# Changing a minibinder for restriction endonuclease subunit R

The target is bacterial restriction endonuclease subunit R.

Target sequence: MAYSDFTQAKLEASFGLSFSQTSSLIAGVEAIATSDYLQQTMQRNLPLATAINTEKIRSELLIAPILVELKTLFPSISFFSGTEFNVDAAQGLNGYCDFLISRDPDQLNIKAPVAIIFEAKREDLNAAIPQCAAAMVAAQRFNQNHGIERGSIYGAVTTGSVWRFLKLEGEHVTLDLNEVYLNPLGQLMGSLVVLLQLEPLAIA

Starting binder sequence: MSLRERLEKLYESLRGFLPEEDAVMELFLYLRSVFRGKPDEEELIERFEGVKTKEEFSRVFDEFYREYLERKRRRQ

Predicted complex (target, then binder):
């Protein structure tokens, strides 16, 4: 069993998770400036990504450039793409994450605290939610195993064009009812920045 | 926010980068995902075949969604 095998029912049975929805997870987000480079990249990439329309091409052409911009703005984070993240194979907390952000700057190895899990889909965001939540549980345990017992894990499910956000705190997953769209890019980038800033870096 | 409002916002977002026909295709894929696994999915696909303009999309959507709500009410 791996992240991709979970359903909501399996998450509830395996981890005691509860689920709710809100309209306020990233409420009050202000847009931030994005580079001309990212704007031009989306101008070139979005038509091609929508024409090819696979999960992989949306990840490569839409999602990855946004995360590279985020890394550029916040050099103190690290981001990983298509990386194995194996935390507890006996419970199915293993497999590949489409993208992962850690608050630690090490780009060679995933280090705690892991902050945001991203799952890409070509069209059906609802289908991505259980897999995203499973990887968020793994991130929470990974952080706990490294002495980080407090804080939330955030998640995003996205086609590149449409983004929805999740929060895991304790055993509770909150799904934001609001959708965030690729354009205006400043609003999307502001939303991602808020998720990074909602939990300060742990200093023991 | 209603489904119609979400479709409108997504369309406006896409038009920043896509010509009308490509934006309408992406809008259809989003709408299809909303109906994934429901009995109405196949009819959605058939009705939206060949729809290439936003005006056409909106007209077909309003007809489809009105009929969908009527069927949903009947099932209750």
């Amino acid at each position: 069993m791996a992240y991709s095998d979970f359903t909501q029912a399996k998450l509830e049975a395996s981890f005691g998770l509860s689920f709710s929805q809100t309209s306020s997870l990233i409420a009050g987000v202000e847009a931030i400036a994005t580079s001309d480079y990212l704007q031009q990249t989306m101008q070139r990439n979005l038509p091609l990504a929508t024409a090819i329309n696979t999960e992989k091409i949306r990840s490569e052409l839409l999602i990855a450039p946004i995360l590279v911009e985020l890394k550029t703005l916040f050099p103190s984070i690290s981001f990983f793409s298509g990386t194995e993240f194996n935390v507890d194979a006996a419970q199915g907390l293993n497999g590949y994450c489409d993208f992962l952000i850690s608050r630690d700057p090490d780009q060679l190895n995933i280090k705690a605290p892991v902050a945001i899990i991203f799952e890409a889909k070509r069209e059906d965001l609802n289908a991505a939610i259980p897999q995203c939540a499973a990887a968020m549980v793994a991130a929470q345990r990974f952080n706990q195993n490294h002495g980080i017992e407090r804080g939330s894990i955030y998640g995003a499910v996205t086609t590149g064009s449409v983004w929805r956000f999740l929060k895991l705190e304790g055993e509770h997953v909150t799904l934001d009812l609001n959708e965030v769209y690729l354009n205006p890019l400043g609003q999307l980038m502001g939303s991602l920045v808020v998720l990074l800033q909602l939990e300060p870096l742990a200093i023991a | 926010m209603s489904l119609r409002e979400r479709l409108e916002k997504l369309y406006e977002s896409l038009r920043g980068f896509l010509p009308e026909e490509d934006a309408v295709m992406e809008l259809f894929l989003y709408l299809r995902s909303v109906f994934r696994g429901k009995p109405d999915e196949e009819e959605l696909i058939e009705r939206f075949e060949g729809v290439k303009t936003k005006e056409e999309f909106s007209r077909v959507f309003d007809e489809f969604y009105r009929e969908y709500l009527e069927r949903k009410r009947r099932r209750q």

All structures and effects on binding here are computed rather than measured, reflecting how a structure prediction model judges the interface.

## 1. What if the binder changes arginine 6 to tyrosine, phenylalanine 17 to glutamine and serine 33 to methionine?

Prediction: Computed binding goes down sharply.

In the starting baseline, the binder's first helix offers Arg6 for a salt bridge to target Glu179, and Phe17 for a largely hydrophobic patch including target Met42, Leu46, Leu182 and Leu185. On its second helix, Ser33 hydrogen-bonds to the backbone of target Glu123.

The variant cannot be placed reliably. Losing a charge and putting a polar amide against a greasy patch are both plausible costs, but the changes cannot be judged separately.

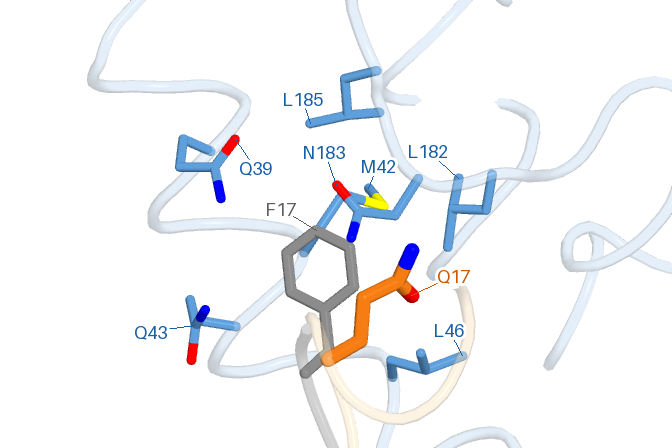
Phenylalanine 17 to glutamine, overlaid on the baseline pose near target Met42, Leu46 and Leu182, with the old side chain gray, the new one orange and target residues blue. These views use one predicted model apiece and draw its polar contacts as dashes; some don't hold up in repeat predictions, and the text doesn't count them.

## 2. What about arginine 6 to glutamine, glutamate 26 to aspartate and tyrosine 30 to arginine?

Prediction: The modelled interaction gets much weaker.

On the binder's second helix, Glu26 normally pairs with target Arg58 and hydrogen-bonds to target Ser161. Binder Tyr30 lies against target Val162 and hydrogen-bonds to target Glu179. No dependable arrangement emerges for the variant. Aspartate may be too short, arginine lacks the ring, and glutamine cannot form a salt bridge, so any of them could contribute.

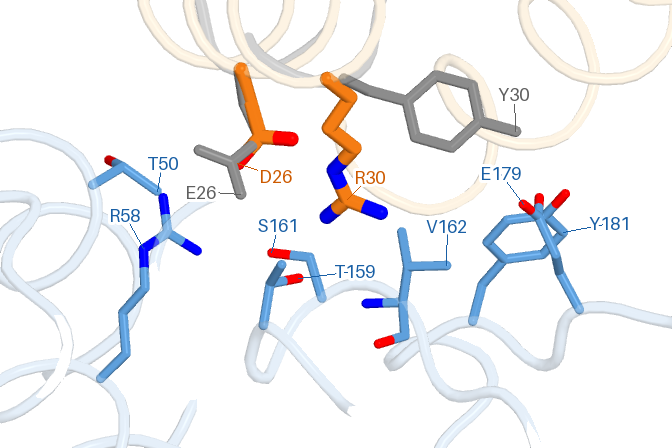
Tyrosine 30 to arginine and glutamate 26 to aspartate, overlaid on the baseline pose near target Arg58, Ser161, Val162 and Glu179.

## 3. How does arginine 6 to tyrosine fare with phenylalanine 17 to leucine?

Prediction: Computed binding falls a long way.

Leucine keeps binder position 17 hydrophobic, though with a different size and shape, while binder Tyr6 has no charge to offer target Glu179. The model finds no convincing placement, leaving each change's share unclear.

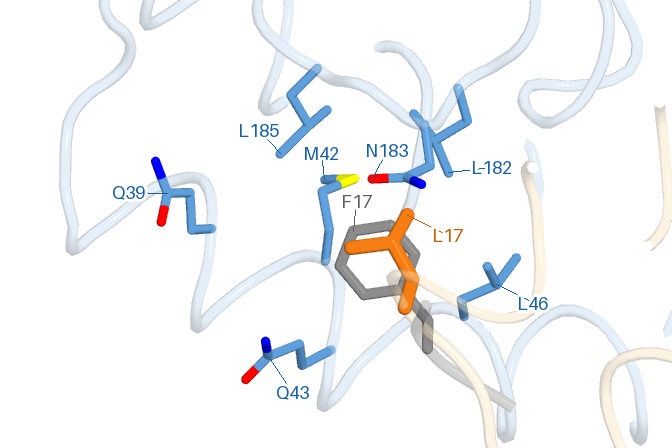
Phenylalanine 17 to leucine, with target Met42, Leu46, Leu182 and Leu185.

## 4. What follows from glutamate 12 to glutamine and leucine 18 to arginine?

Prediction: The result is a far weaker modelled interaction.

Binder Glu12, on the first helix, only grazes target Asn183, whereas binder Leu18, in the following loop, rests against target Leu46 and Pro47. A charge on that nonpolar surface seems the likelier problem, though the variant's position is too uncertain to confirm it.

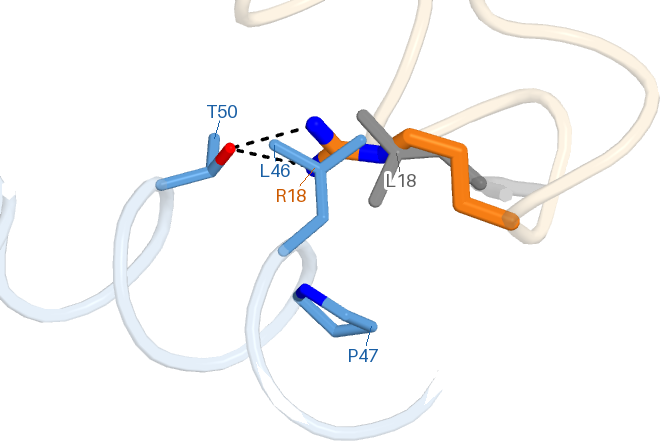
Leucine 18 to arginine, beside target Leu46, Pro47 and Thr50.

## 5. What do phenylalanine 17 to tryptophan and serine 33 to arginine do?

Prediction: Computed binding drops steeply.

Binder Trp17 keeps most of phenylalanine's neighbours, and binder Arg33 retains the hydrogen bond to the backbone of target Glu123 while reaching target Thr159. Elsewhere, contacts form with target Thr50, but binder Arg6 loses its salt bridge and binder Gly16 its backbone hydrogen bond to target Gln43. The bulkier pair may shift how the binder sits.

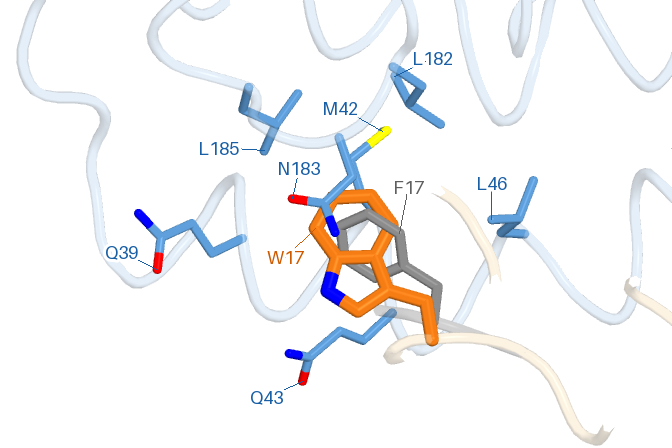
Phenylalanine 17 to tryptophan, among target Met42, Gln43, Leu46 and Leu182.

## 6. What happens with arginine 6 to lysine alone?

Prediction: Computed binding stays about level, and the baseline keeps arginine.

Binder Lys6 only brushes target Glu179, so that salt bridge disappears. Meanwhile, binder Arg32 gains one with target Glu123, although it also approaches the positive target Arg122. Either these effects offset each other or the original bridge contributes little.

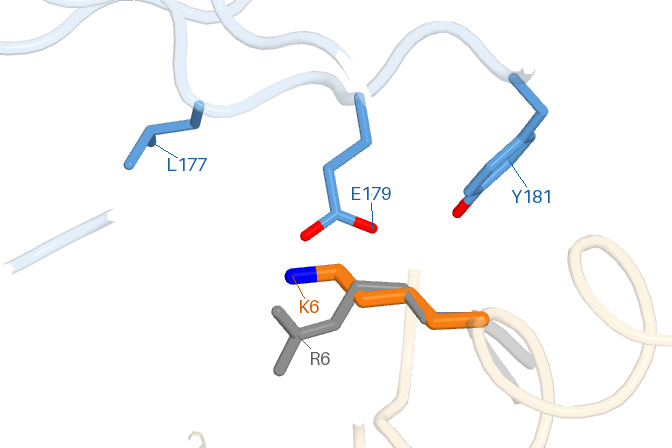
Arginine 6 to lysine, near target Leu177, Glu179 and Tyr181.

## 7. How does the design respond to serine 13 to asparagine?

Prediction: The modelled interaction weakens greatly.

On the binder's first helix, Ser13 nestles against target Tyr181 and Asn183. Asparagine keeps both neighbours but loses serine's side-chain hydrogen bond to the backbone of target Asn183. The bond from binder Gly16 to target Gln43 also goes, while contacts with target Thr50 appear. This lone change suggests that a short hydroxyl fits where a longer amide does not.

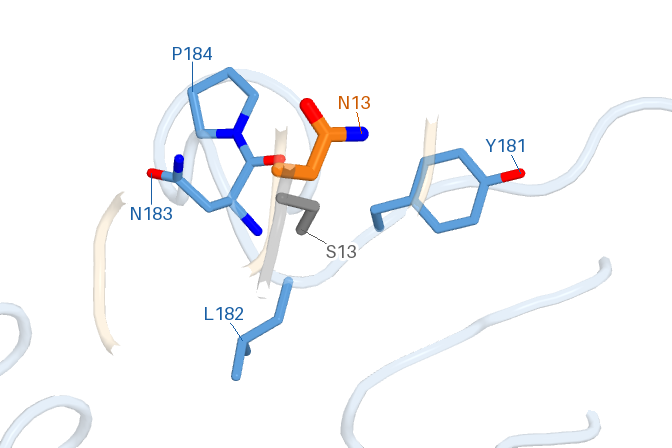
Serine 13 to asparagine, alongside target Tyr181 and Asn183.

## 8. What is the effect of methionine 25 to lysine?

Prediction: Computed binding goes up, and this variant becomes the baseline.

Binder position 25, on the second helix, has no consistent target contact with either side chain. Binder Gly16 even loses its hydrogen bond to target Gln43, so the contacts do not explain the gain. Lysine may simply suit a water-facing position better.

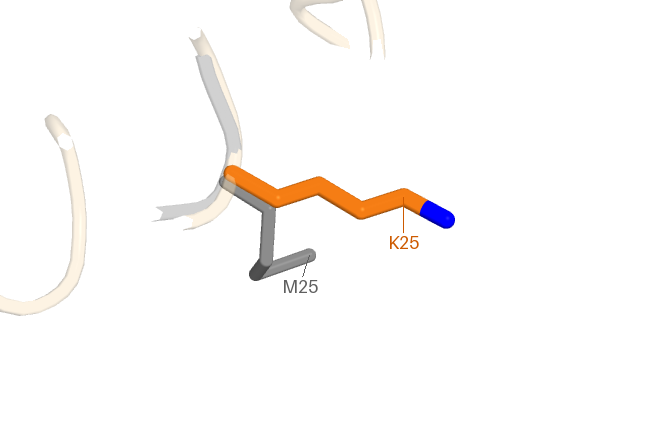
Methionine 25 to lysine, with no target residue close enough to draw.

## 9. What comes of phenylalanine 17 to leucine, leucine 18 to phenylalanine and tyrosine 30 to lysine?

Prediction: Against the new baseline, computed binding goes far down.

Binder Leu17 retains only target Gln43 and Asn183, while binder Phe18 takes up target Met42 and leaves target Pro47. Binder Lys30 forms a salt bridge with target Glu179 but gives up tyrosine's contact with target Val162. Binder Arg36 also parts from target Asp124. The new contacts apparently cannot repay the losses.

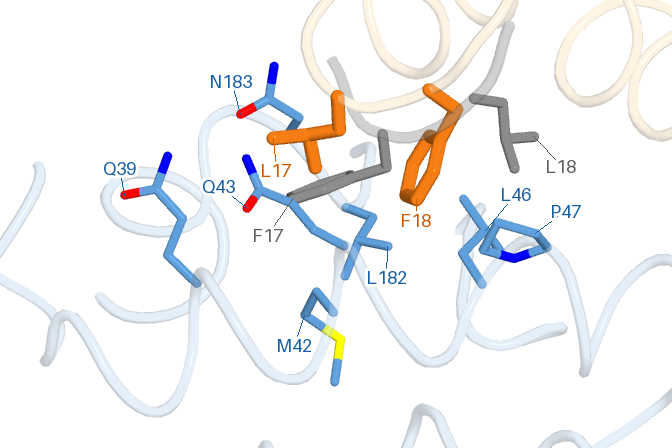
Phenylalanine 17 to leucine and leucine 18 to phenylalanine, with target Met42, Gln43, Leu46 and Pro47.

## 10. What if phenylalanine 17 to leucine joins glutamate 26 to lysine and arginine 32 to asparagine?

Prediction: The modelled interaction gets far weaker.

The variant has no trustworthy placement. In the baseline, binder Arg32 on the second helix only skims target Glu123, but binder Glu26 pairs with target Arg58. Lysine could turn that attraction into repulsion, adding to any cost of reshaping binder position 17.

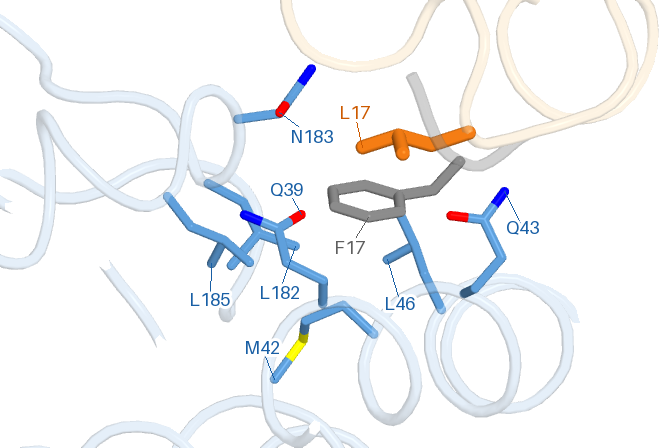
Phenylalanine 17 to leucine, overlaid on the baseline pose near target Met42, Leu46 and Leu182.

## 11. How about glutamate 26 to methionine, leucine 29 to valine and arginine 32 to asparagine?

Prediction: Computed binding takes a large step down.

Binder Met26 still touches target Thr50 but loses the polar bonds to target Arg58 and Ser161. One turn along the binder helix, Val29 settles against target Glu123, which leucine only grazed, and binder Asn32 has no lasting partner. The missing glutamate is a reasonable suspect, though it is not tested alone.

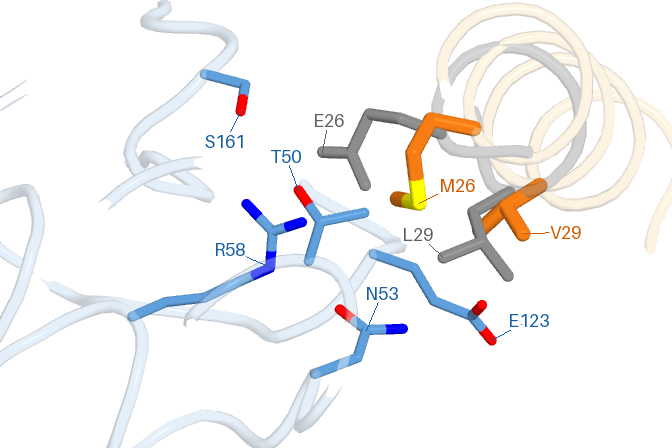
Glutamate 26 to methionine and leucine 29 to valine, near target Thr50, Arg58, Glu123 and Ser161.

## 12. What do glycine 16 to alanine and leucine 29 to lysine do?

Prediction: The modelled interaction gets stronger, and both changes join the baseline.

Both positions previously made only glancing contact. Ala16, on the binder's first helix, now rests on target Asn183, and alanine generally steadies helices. Binder Lys29 lies along target Asn53 and hydrogen-bonds to the backbone of target Thr50, despite the like charge of target Arg58 nearby.

Binder Arg32 also gains a salt bridge to target Glu123, while binder Ser13 loses its backbone hydrogen bond to target Asn183. Either change, or both, could drive the gain.

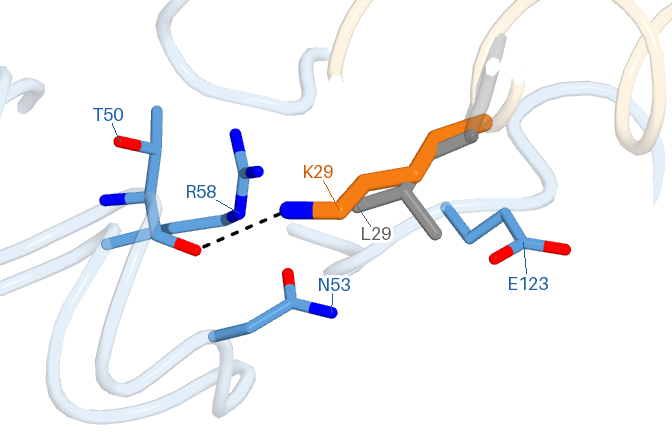
Leucine 29 to lysine, with target Thr50, Asn53, Arg58 and Glu123.

## 13. What follows from phenylalanine 17 to isoleucine, phenylalanine 28 to alanine and proline 39 to valine?

Prediction: Computed binding rises, and the baseline takes on all three changes.

Binder Ile17 keeps target Met42, Gln43 and Leu46 and adds target Pro47, while leaving target Gln39, Leu182 and Asn183. Binder Ser13 regains its backbone hydrogen bond. An aromatic ring thus seems unnecessary at this patch.

Binder positions 28, on the second helix, and 39, in a loop, make no steady contact before or after. They could still act through the fold, so isoleucine cannot take sole credit.

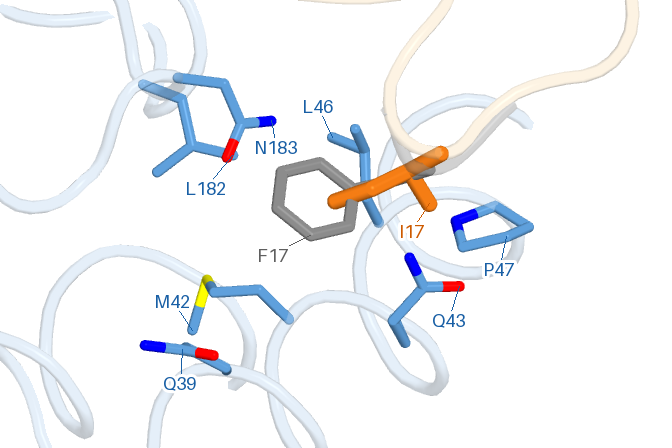
Phenylalanine 17 to isoleucine, among target Met42, Gln43, Leu46 and Pro47.

## 14. How does leucine 18 to isoleucine fare?

Prediction: The modelled interaction gets weaker, so leucine stays.

Both side chains touch target Leu46 and Pro47. However, binder Ser13 loses its contact with target Tyr181 and its backbone bond to target Asn183, which now meets binder Ile17 instead of Ala16. Branching closer to the backbone may nudge the neighbouring helix.

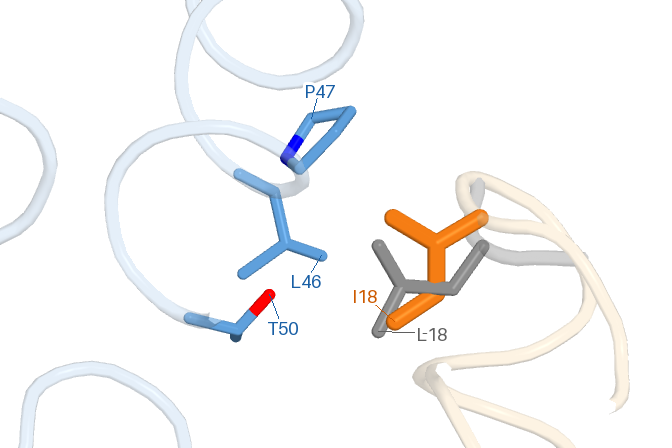
Leucine 18 to isoleucine, beside target Leu46, Pro47 and Thr50.

## 15. What happens with arginine 36 to serine?

Prediction: Computed binding is essentially unchanged, and the baseline keeps arginine.

From a binder loop, Arg36 forms salt bridges with target Glu123 and Asp124. Serine substitutes a hydrogen bond to target Asp124, and binder Ser33 gains a backbone bond to target Asn126. These may compensate, or the bridges may be worth little, as is common near water.

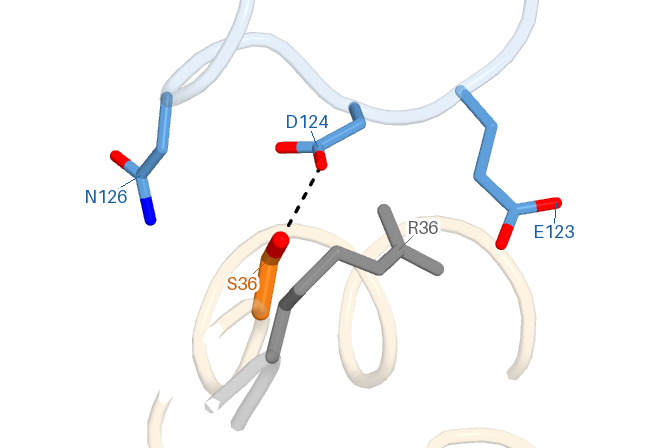
Arginine 36 to serine, near target Glu123, Asp124 and Asn126.

## What this target wants from a binder

The best design is variant 13, with far stronger predicted binding than the start. It carries glycine 16 to alanine, phenylalanine 17 to isoleucine, methionine 25 to lysine, phenylalanine 28 to alanine, leucine 29 to lysine and proline 39 to valine.

Final sequence: MSLRERLEKLYESLRAILPEEDAVKELAKYLRSVFRGKVDEEELIERFEGVKTKEEFSRVFDEFYREYLERKRRRQ

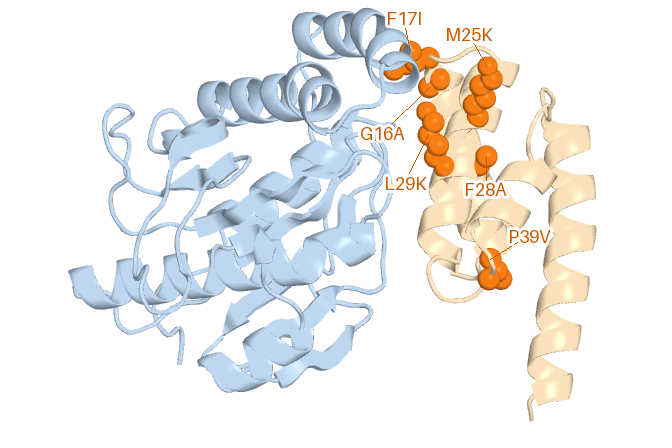
The final complex, with the target pale blue, the binder pale orange and side chains that differ from the start as orange spheres.

The predictions favor hydrophobic side chains at binder positions 17 and 18, against target Met42, Leu46 and Pro47: isoleucine or phenylalanine at 17, and leucine at 18. They also favor a small hydroxyl at binder position 13, bonded to the backbone of target Asn183.

On the binder's second helix, they favor keeping acidic Glu26 opposite target Arg58 and aromatic Tyr30 against target Val162 and Glu179, although that evidence comes from combined changes. Binder Ala16 and Lys29 are favored as a pair, and Lys25 helps without steady contact. The salt bridges from binder positions 6 and 36 look more negotiable, tolerating lysine and serine respectively.

The clearest binder residues to avoid are Asn13 and Ile18, each of which lowers computed binding alone. With less certainty, the predictions also argue against glutamine, leucine or tryptophan at 17, arginine or phenylalanine at 18, a shorter, neutral or positive side chain at 26, and a positive one at 30.